Designing a nanobody against a polymerase nucleotidyl transferase domain-containing protein

The starting design is a nanobody that lies across a helix and the neighbouring C-terminal segment of its target, a polymerase nucleotidyl transferase domain-containing protein. All structures and binding outcomes here are computed predictions, not measurements.

Target sequence: MPVRSLNSSVLKWPDKEAAVLSLLEWTKEIVKNRDDIVKVGYFGSYARGDWGVGSDLDIIVIVKKSEIPFDKRSAEWDTEGISVPVDLLVYTEEEYENMKTSNSGFCRAIEKEVEWIYPY

Starting nanobody: QVQLQESGGGLVAAGGSLRLSCAASGNTSGILAIGWYRQAPGKERELVASILRNGRTSYADSVKGRFTISRDNAKNTVYLAMASLKPEDTAVYYCAAYSANPDYPPGDPDWLEIYWGQGTQVTVSS

A model of the two together, with the target as the first chain:
Amino acid sequence: MPVRSLNSSVLKWPDKEAAVLSLLEWTKEIVKNRDDIVKVGYFGSYARGDWGVGSDLDIIVIVKKSEIPFDKRSAEWDTEGISVPVDLLVYTEEEYENMKTSNSGFCRAIEKEVEWIYPY
Amino acid sequence: QVQLQESGGGLVAAGGSLRLSCAASGNTSGILAIGWYRQAPGKERELVASILRNGRTSYADSVKGRFTISRDNAKNTVYLAMASLKPEDTAVYYCAAYSANPDYPPGDPDWLEIYWGQGTQVTVSS
Repeated sequence: MPVRSLNSSVLKWPDKEAAVLSLLEWTKEIVKNRDDIVKVGYFGSYARGDWGVGSDLDIIVIVKKSEIPFDKRSAEWDTEGISVPVDLLVYTEEEYENMKTSNSGFCRAIEKEVEWIYPY
Repeated sequence: QVQLQESGGGLVAAGGSLRLSCAASGNTSGILAIGWYRQAPGKERELVASILRNGRTSYADSVKGRFTISRDNAKNTVYLAMASLKPEDTAVYYCAAYSANPDYPPGDPDWLEIYWGQGTQVTVSS
């Protein structure tokens, strides 16, 4: 369902400087429309504070389950409400827990810098 | 619930400075971000600056280098220092708090609430 620019308190984001605020609003919308969201956070340059021109917002979403292969999941998500280009990672809860148990270098890097915004 | 009170607006000559304050009260532990917005007559409300819980700040291009957002956690107050003011900066300035609402359980779609102050007028004379 399309979201009109006038039906929420913050419907339209004027520039890339509002990336994280637009992510908060986006997260409110996806949680409103889905009951399978476990966690949402951002990492990478926006979490470290060293982003520059052209930087993508790196978002991680944990869902309960998914029948879609990992490498195709991000295409199923509408991120147009976020004010900058998005690199979206979608893990199932089981997948993310398995990565944490294996202590992968990637998982350790994410856990070090991720800012979880949902649930707070 | 979060209550916000803006102050510091007024009339200032072009090139001048003002400092706006946004004092937060109520249940402020869930605040994830505070933003300053402005709305000029006949225009839509626009984001001017924001500060995240982790301290990271962002600015609209139109105010970069002239405005500074900062926070005093001891006072639960966010400031917008405005320098080199231009007539184009004339607007009502609002603060908004993006807060996780502790009265809602995790998973509730209303977990995030946006609370608005009443606004403070800034007028920059040419």

Residues are numbered sequentially along each chain, not by an antibody scheme. The nanobody's CDR3 loop follows the target helix from L21 to K32 and reaches over to the target's Y118 and Y120. CDR1 meets target L24 and Y120. CDR2 and nearby framework residues cover target E17, A18, V20 and L21, extending to G49 and E115.

The first variant changes L to Y at position 32 in CDR1, where leucine rests against target L24 and Y120. Predicted binding is weaker, and the nanobody has no reliable placement. The larger ring may not fit the space that leucine fills.

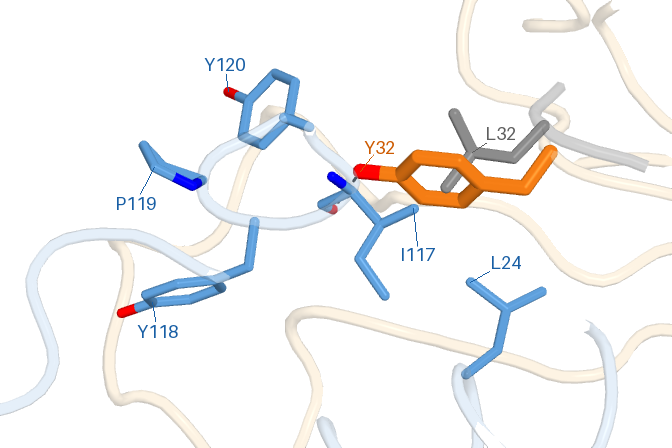
L to Y at position 32 near target L24 and Y120, with the old side chain gray, the new one orange and target residues blue. Each close-up shows one of several predicted models, with close polar atoms joined by dashes; the discussion ignores those that don't recur across predictions.

Again from the starting design, the next variant changes Y to V at position 98 in CDR3. The tyrosine lies across target L21, L24 and E25. This mutation is predicted to be very harmful, leaving no well-defined complex. Valine is probably too short to cover the same stretch of helix.

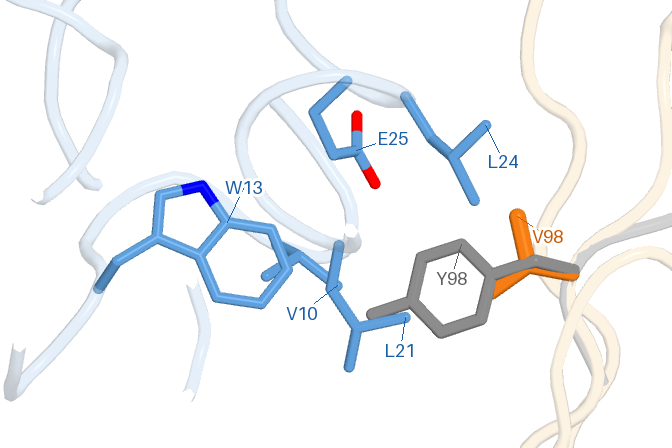
Y to V at position 98, overlaid on the earlier pose, near target L21, L24 and E25.

Another variant combines G to D at position 30, P to S at position 109 and W to P at position 111. The glycine grazes target Y120, the proline contacts target K32, and the tryptophan sits against target T27, V31 and Y118. Predicted binding is stronger, and all three mutations carry forward into the best design so far.

The nanobody shifts. Its D30 and S109 make no lasting contact, while P111 meets target K28, V31, K32 and Y120. Binder D110 gains a salt bridge to target K32, although hydrogen bonds from binder R53 and G107 to the target's C-terminal segment disappear. A reseated CDR3 may explain the gain, but this comparison cannot credit any one mutation.

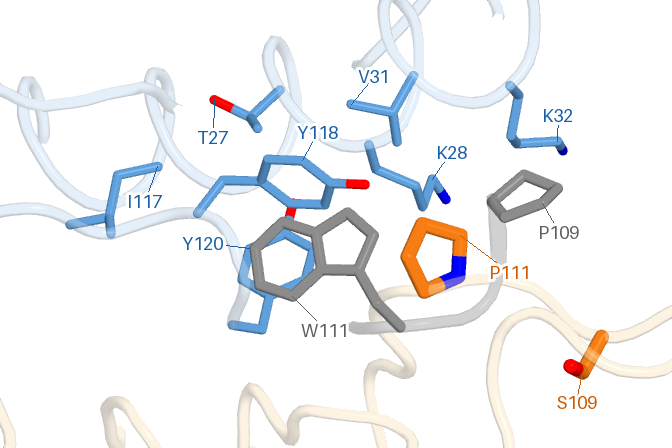
W to P at position 111 and P to S at position 109, near target K28, V31, K32 and Y118.

On this new background, a variant changes S to P at position 109, restoring the original residue where serine has no steady partner. Predicted binding is much weaker, with no dependable pose. The cause may lie in the backbone: proline restricts loop shape, and having it at both 109 and 111 could keep CDR3 from settling onto the helix.

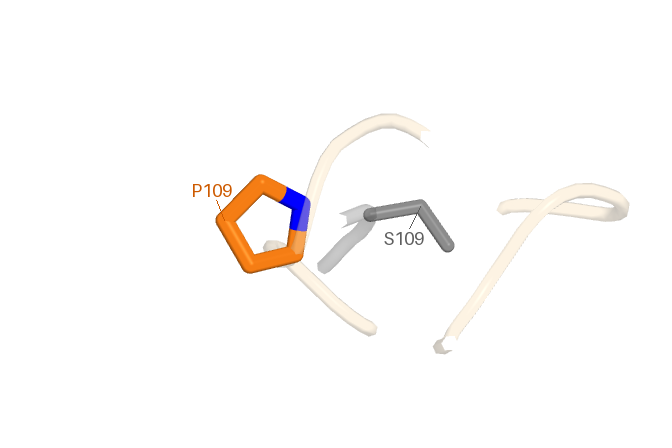
S to P at position 109, with no target residue close enough to be drawn.

The next variant changes R to K at position 56, A to V at position 100 and L to F at position 112. The arginine hydrogen-bonds to the backbone of target A47 and touches G49. The alanine contacts target Y120, and the leucine nestles among target L24, E25, K28 and Y120. Together the mutations are predicted to be very harmful, and no clear binding mode emerges. Two enlarged side chains could crowd target Y120, though losing the arginine may also matter.

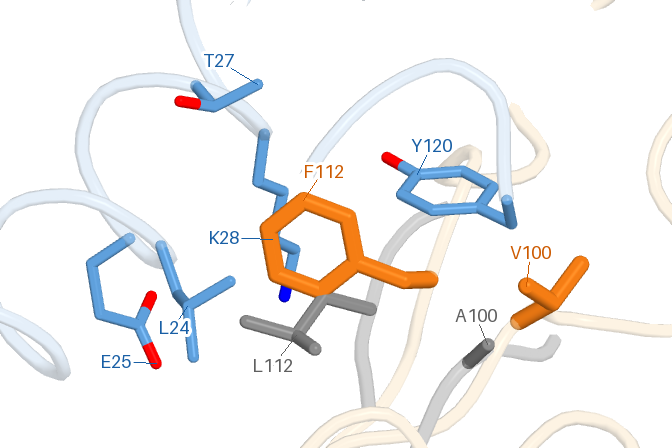
L to F at position 112 and A to V at position 100, near target L24, K28 and Y120.

Changing P to D at position 111 replaces the ring that touches target K28, V31, K32 and Y120. The result is much weaker predicted binding and an uncertain placement. Despite the nearby lysines, a carboxylate is probably a poor partner for target V31 and the hydrocarbon portions of its neighbours.

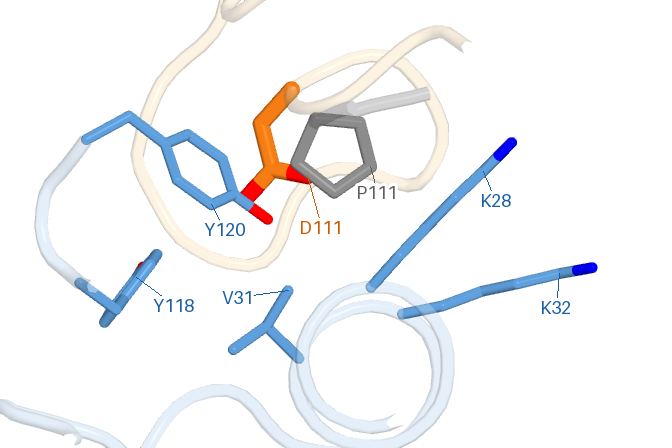
P to D at position 111, near target K28, V31, K32 and Y120.

A further variant combines L to I at position 52, R to S at position 56 and L to A at position 112. Binder L52 touches target V20, binder R56 reaches the target's A47 and G49, and binder L112 spans the helix and target Y120. Predicted binding falls sharply, and the complex is poorly defined. Shortening two contacting side chains plausibly leaves gaps, but the individual effects cannot be separated.

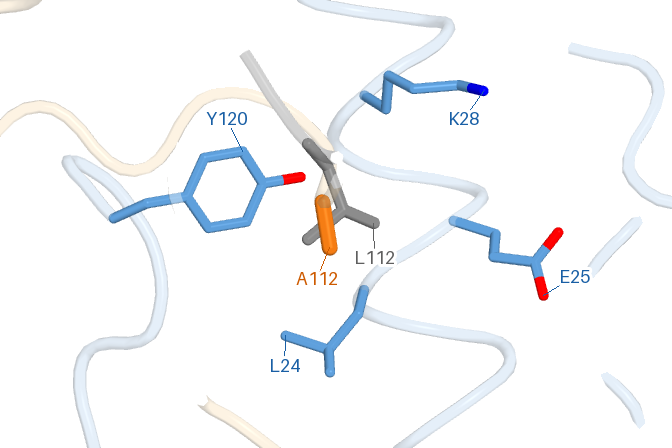
L to A at position 112, overlaid on the earlier pose, near target L24, E25, K28 and Y120.

Next come Y to Q at position 59, Y to L at position 104 and P to V at position 111. The first tyrosine only brushes target E17, and the second skims target V31 and K32, which the proline contacts more fully. This combination is predicted to be very harmful. With no trustworthy pose, the contacts offer no explanation, although a change in CDR3 shape is possible.

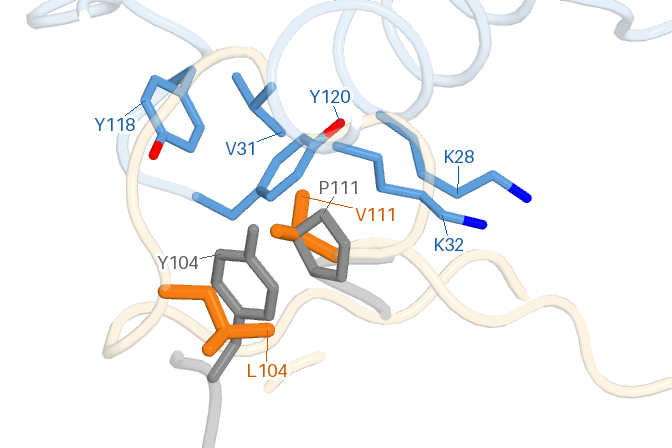
P to V at position 111 and Y to L at position 104, overlaid on the earlier pose, near target V31 and K32.

Another variant changes L to F at position 52, R to Q at position 56 and Y to F at position 98. The leucine contacts target V20, and the arginine target A47 and G49. In the best design so far, the tyrosine both covers the helix and hydrogen-bonds to target E25. Predicted binding is far weaker, with no settled arrangement. Crowding near target V20, loss of the arginine's reach or removal of the tyrosine hydroxyl could each contribute.

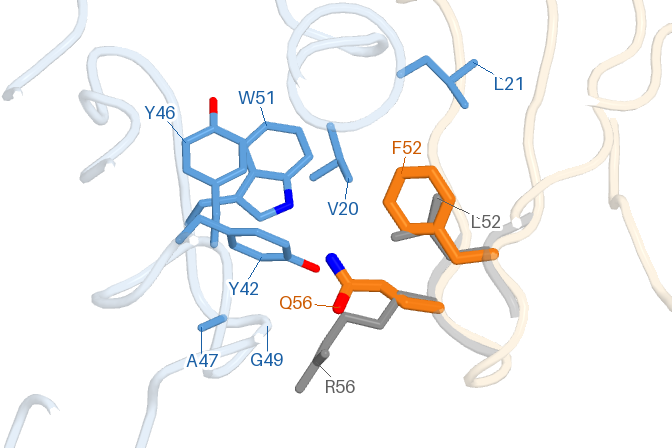
R to Q at position 56 and L to F at position 52, overlaid on the earlier pose, near target V20, A47 and G49.

The mutation S to Q at position 50 replaces a small CDR2 residue lying against target L21. It is predicted to be very harmful, and the nanobody cannot be placed reliably. A long polar side chain may lack both room and hydrogen-bond partners beside that leucine.

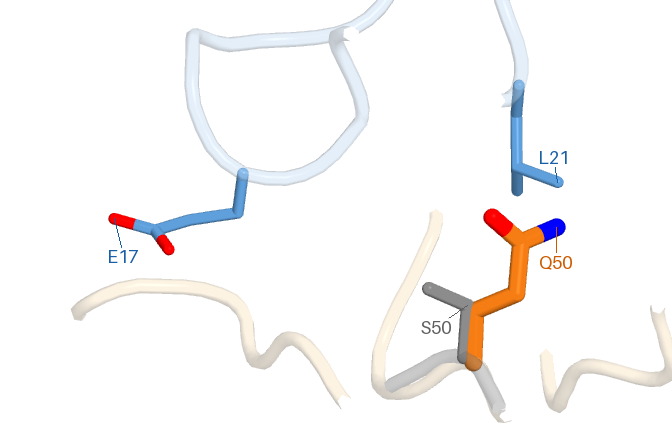
S to Q at position 50, overlaid on the earlier pose, near target E17 and L21.

The next variant changes only L to R at position 112, where leucine touches target L24, E25, K28 and Y120. Much weaker predicted binding follows, without a convincing pose. Arginine could in principle pair with target E25, but it would also bring positive charge beside K28 and onto L24. This site appears to prefer nonpolar packing.

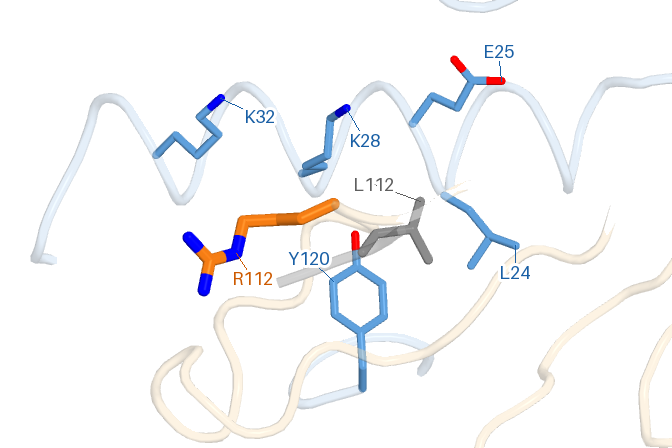
L to R at position 112, overlaid on the earlier pose, near target L24, E25, K28 and Y120.

Another combination is R to K at position 56, Y to R at position 104 and P to W at position 111. The arginine bonds to the backbone of target A47, the tyrosine lightly touches target V31 and K32, and the proline lies between the helix and target Y120. Predicted binding is weaker, so none of these mutations is kept.

In the shifted pose, binder W111 contacts target T27, K28, V31, I117 and Y118. Binder K56 still touches target G49 but lacks the hydrogen bond, binder R104 finds no steady partner, and binder D110 loses its salt bridge. These losses may outweigh the new packing.

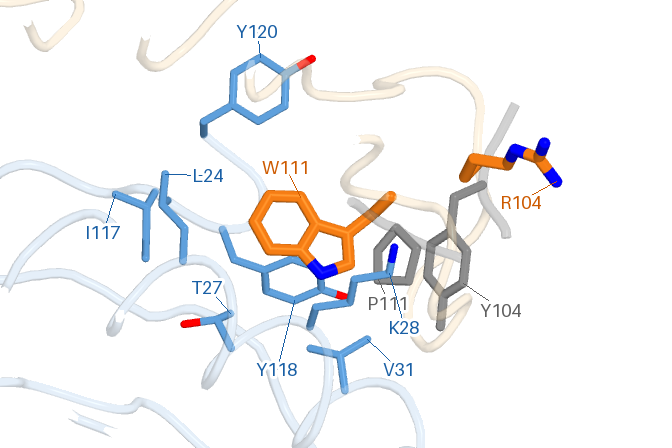
P to W at position 111 and Y to R at position 104, near target T27, K28, V31, I117 and Y118.

A further variant changes S to V at position 50, N to S at position 54 and Y to G at position 98. The serine contacts target L21, the asparagine just reaches target Y42 and E115, and the tyrosine covers target L21, L24 and E25. The set is predicted to be very harmful and yields no clear complex. Removing the tyrosine ring is a plausible cause, given the earlier result with valine at 98, but the other mutations may share responsibility.

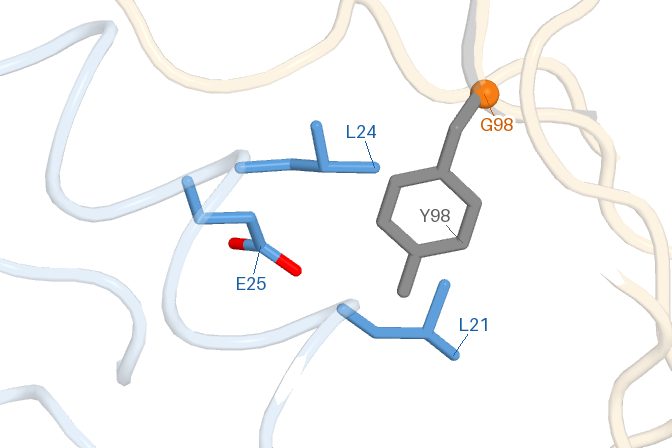
Y to G at position 98, overlaid on the earlier pose, near target L21, L24 and E25.

The next variant changes P to W at position 111 alone, replacing the proline beside target K28, V31, K32 and Y120. Predicted binding is much stronger, and this becomes the best design so far. The tryptophan contacts target L24, T27, K28, V31, I117 and Y118 and hydrogen-bonds to the backbone of P119. Binder Y104 also gains a hydrogen bond to the backbone of target V31. The broad indole ring probably fills the groove between helix and C-terminal strand, while offering a hydrogen-bond donor that proline lacks.

The earlier variant pairing this tryptophan with binder K56 and R104 therefore seems to suffer from one or both of those residues. Tryptophan is also the starting residue here, so the advantage over the starting design comes from binder D30, S109 or both. A favorable group of mutations can thus contain one that is worth reversing.

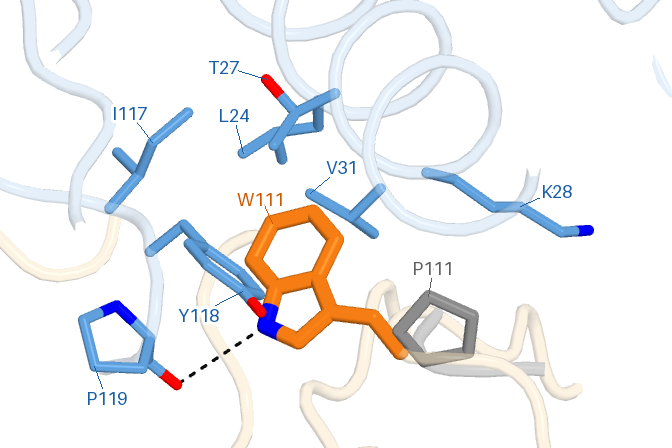
P to W at position 111, near target L24, T27, K28, V31, I117, Y118 and P119.

With the tryptophan retained, a variant changes Y to L at position 98, where the ring still rests on target L21, L24 and E25. Predicted binding is far weaker, and the placement becomes uncertain. Hydrophobicity alone appears insufficient, suggesting that tyrosine's flat shape, reach or hydroxyl matters.

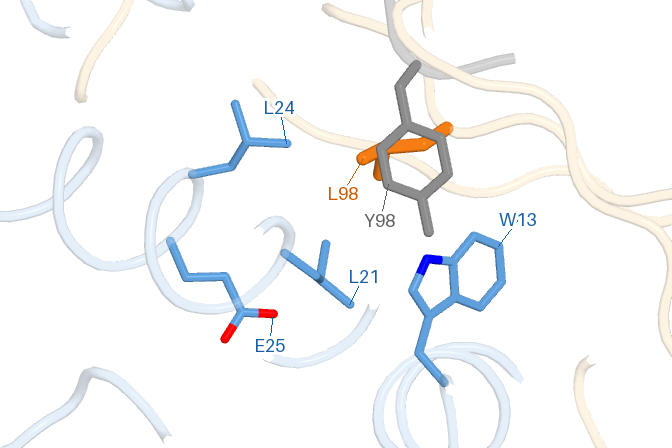
Y to L at position 98, near target W13, L21, L24 and E25.

Another variant changes D to R at position 30, where the aspartate now lies against target Y120. The mutation is predicted to be helpful and is kept. Arginine maintains that contact, while binder R53 trades its packing against target Y120 for a hydrogen bond to the backbone of target W116. Binder Y98 loses contact with target E25. Positive charge may suit the end of the target chain better than negative charge, but the contacts do not clearly explain the gain.

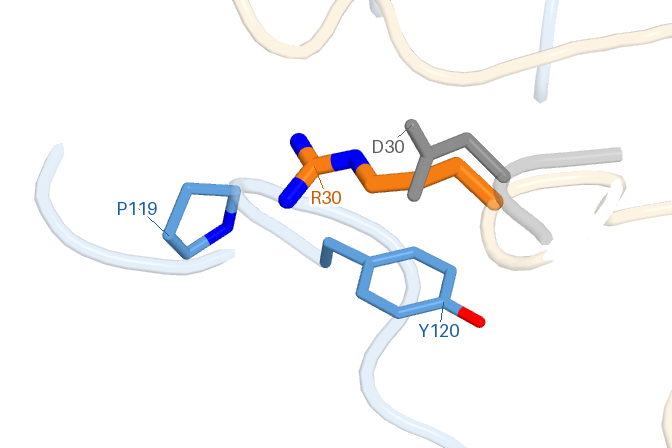
D to R at position 30, near target P119 and Y120.

The best design overall differs from the start by G to R at position 30 and P to S at position 109. Its predicted binding is much stronger than the starting design's, and its interface is modelled with confidence.

Final nanobody: QVQLQESGGGLVAAGGSLRLSCAASGNTSRILAIGWYRQAPGKERELVASILRNGRTSYADSVKGRFTISRDNAKNTVYLAMASLKPEDTAVYYCAAYSANPDYPPGDSDWLEIYWGQGTQVTVSS

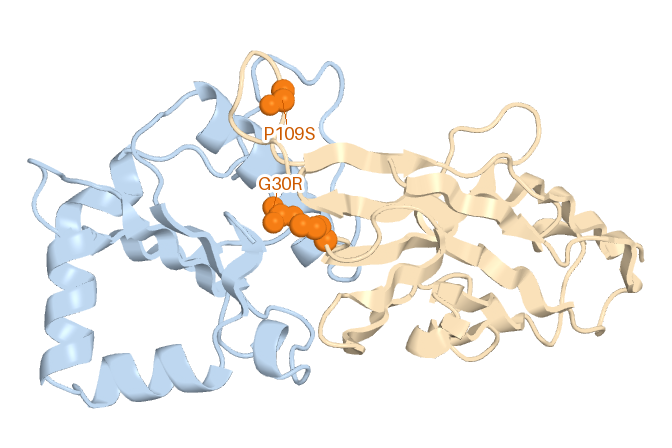
The whole final complex, with the target pale blue, the nanobody pale orange and side chains that differ from the start as orange spheres.

The predictions favor a binder that covers the nonpolar face of the target helix with well-fitted CDR3 side chains. Tyrosine at 98 lies over target L21 and L24, leucine at 112 meets target L24, E25 and K28, and tryptophan at 111 bridges the helix and the C-terminal strand. Beside this core, they favor leucine at 32, arginine at 30 against target Y120, a small serine at 50 and serine at 109, probably for loop shape.

Polar contacts surround the core. Binder R56 and Y104 hydrogen-bond to the target backbone, binder N54 bonds to target Y42 and E115, and binder D110 pairs with target K32. These look worth preserving, though none is tested alone. The predictions argue against aliphatic replacements at 98, bulkier residues at 32 or 50, aspartate at 111, arginine at 112, and prolines at both 109 and 111.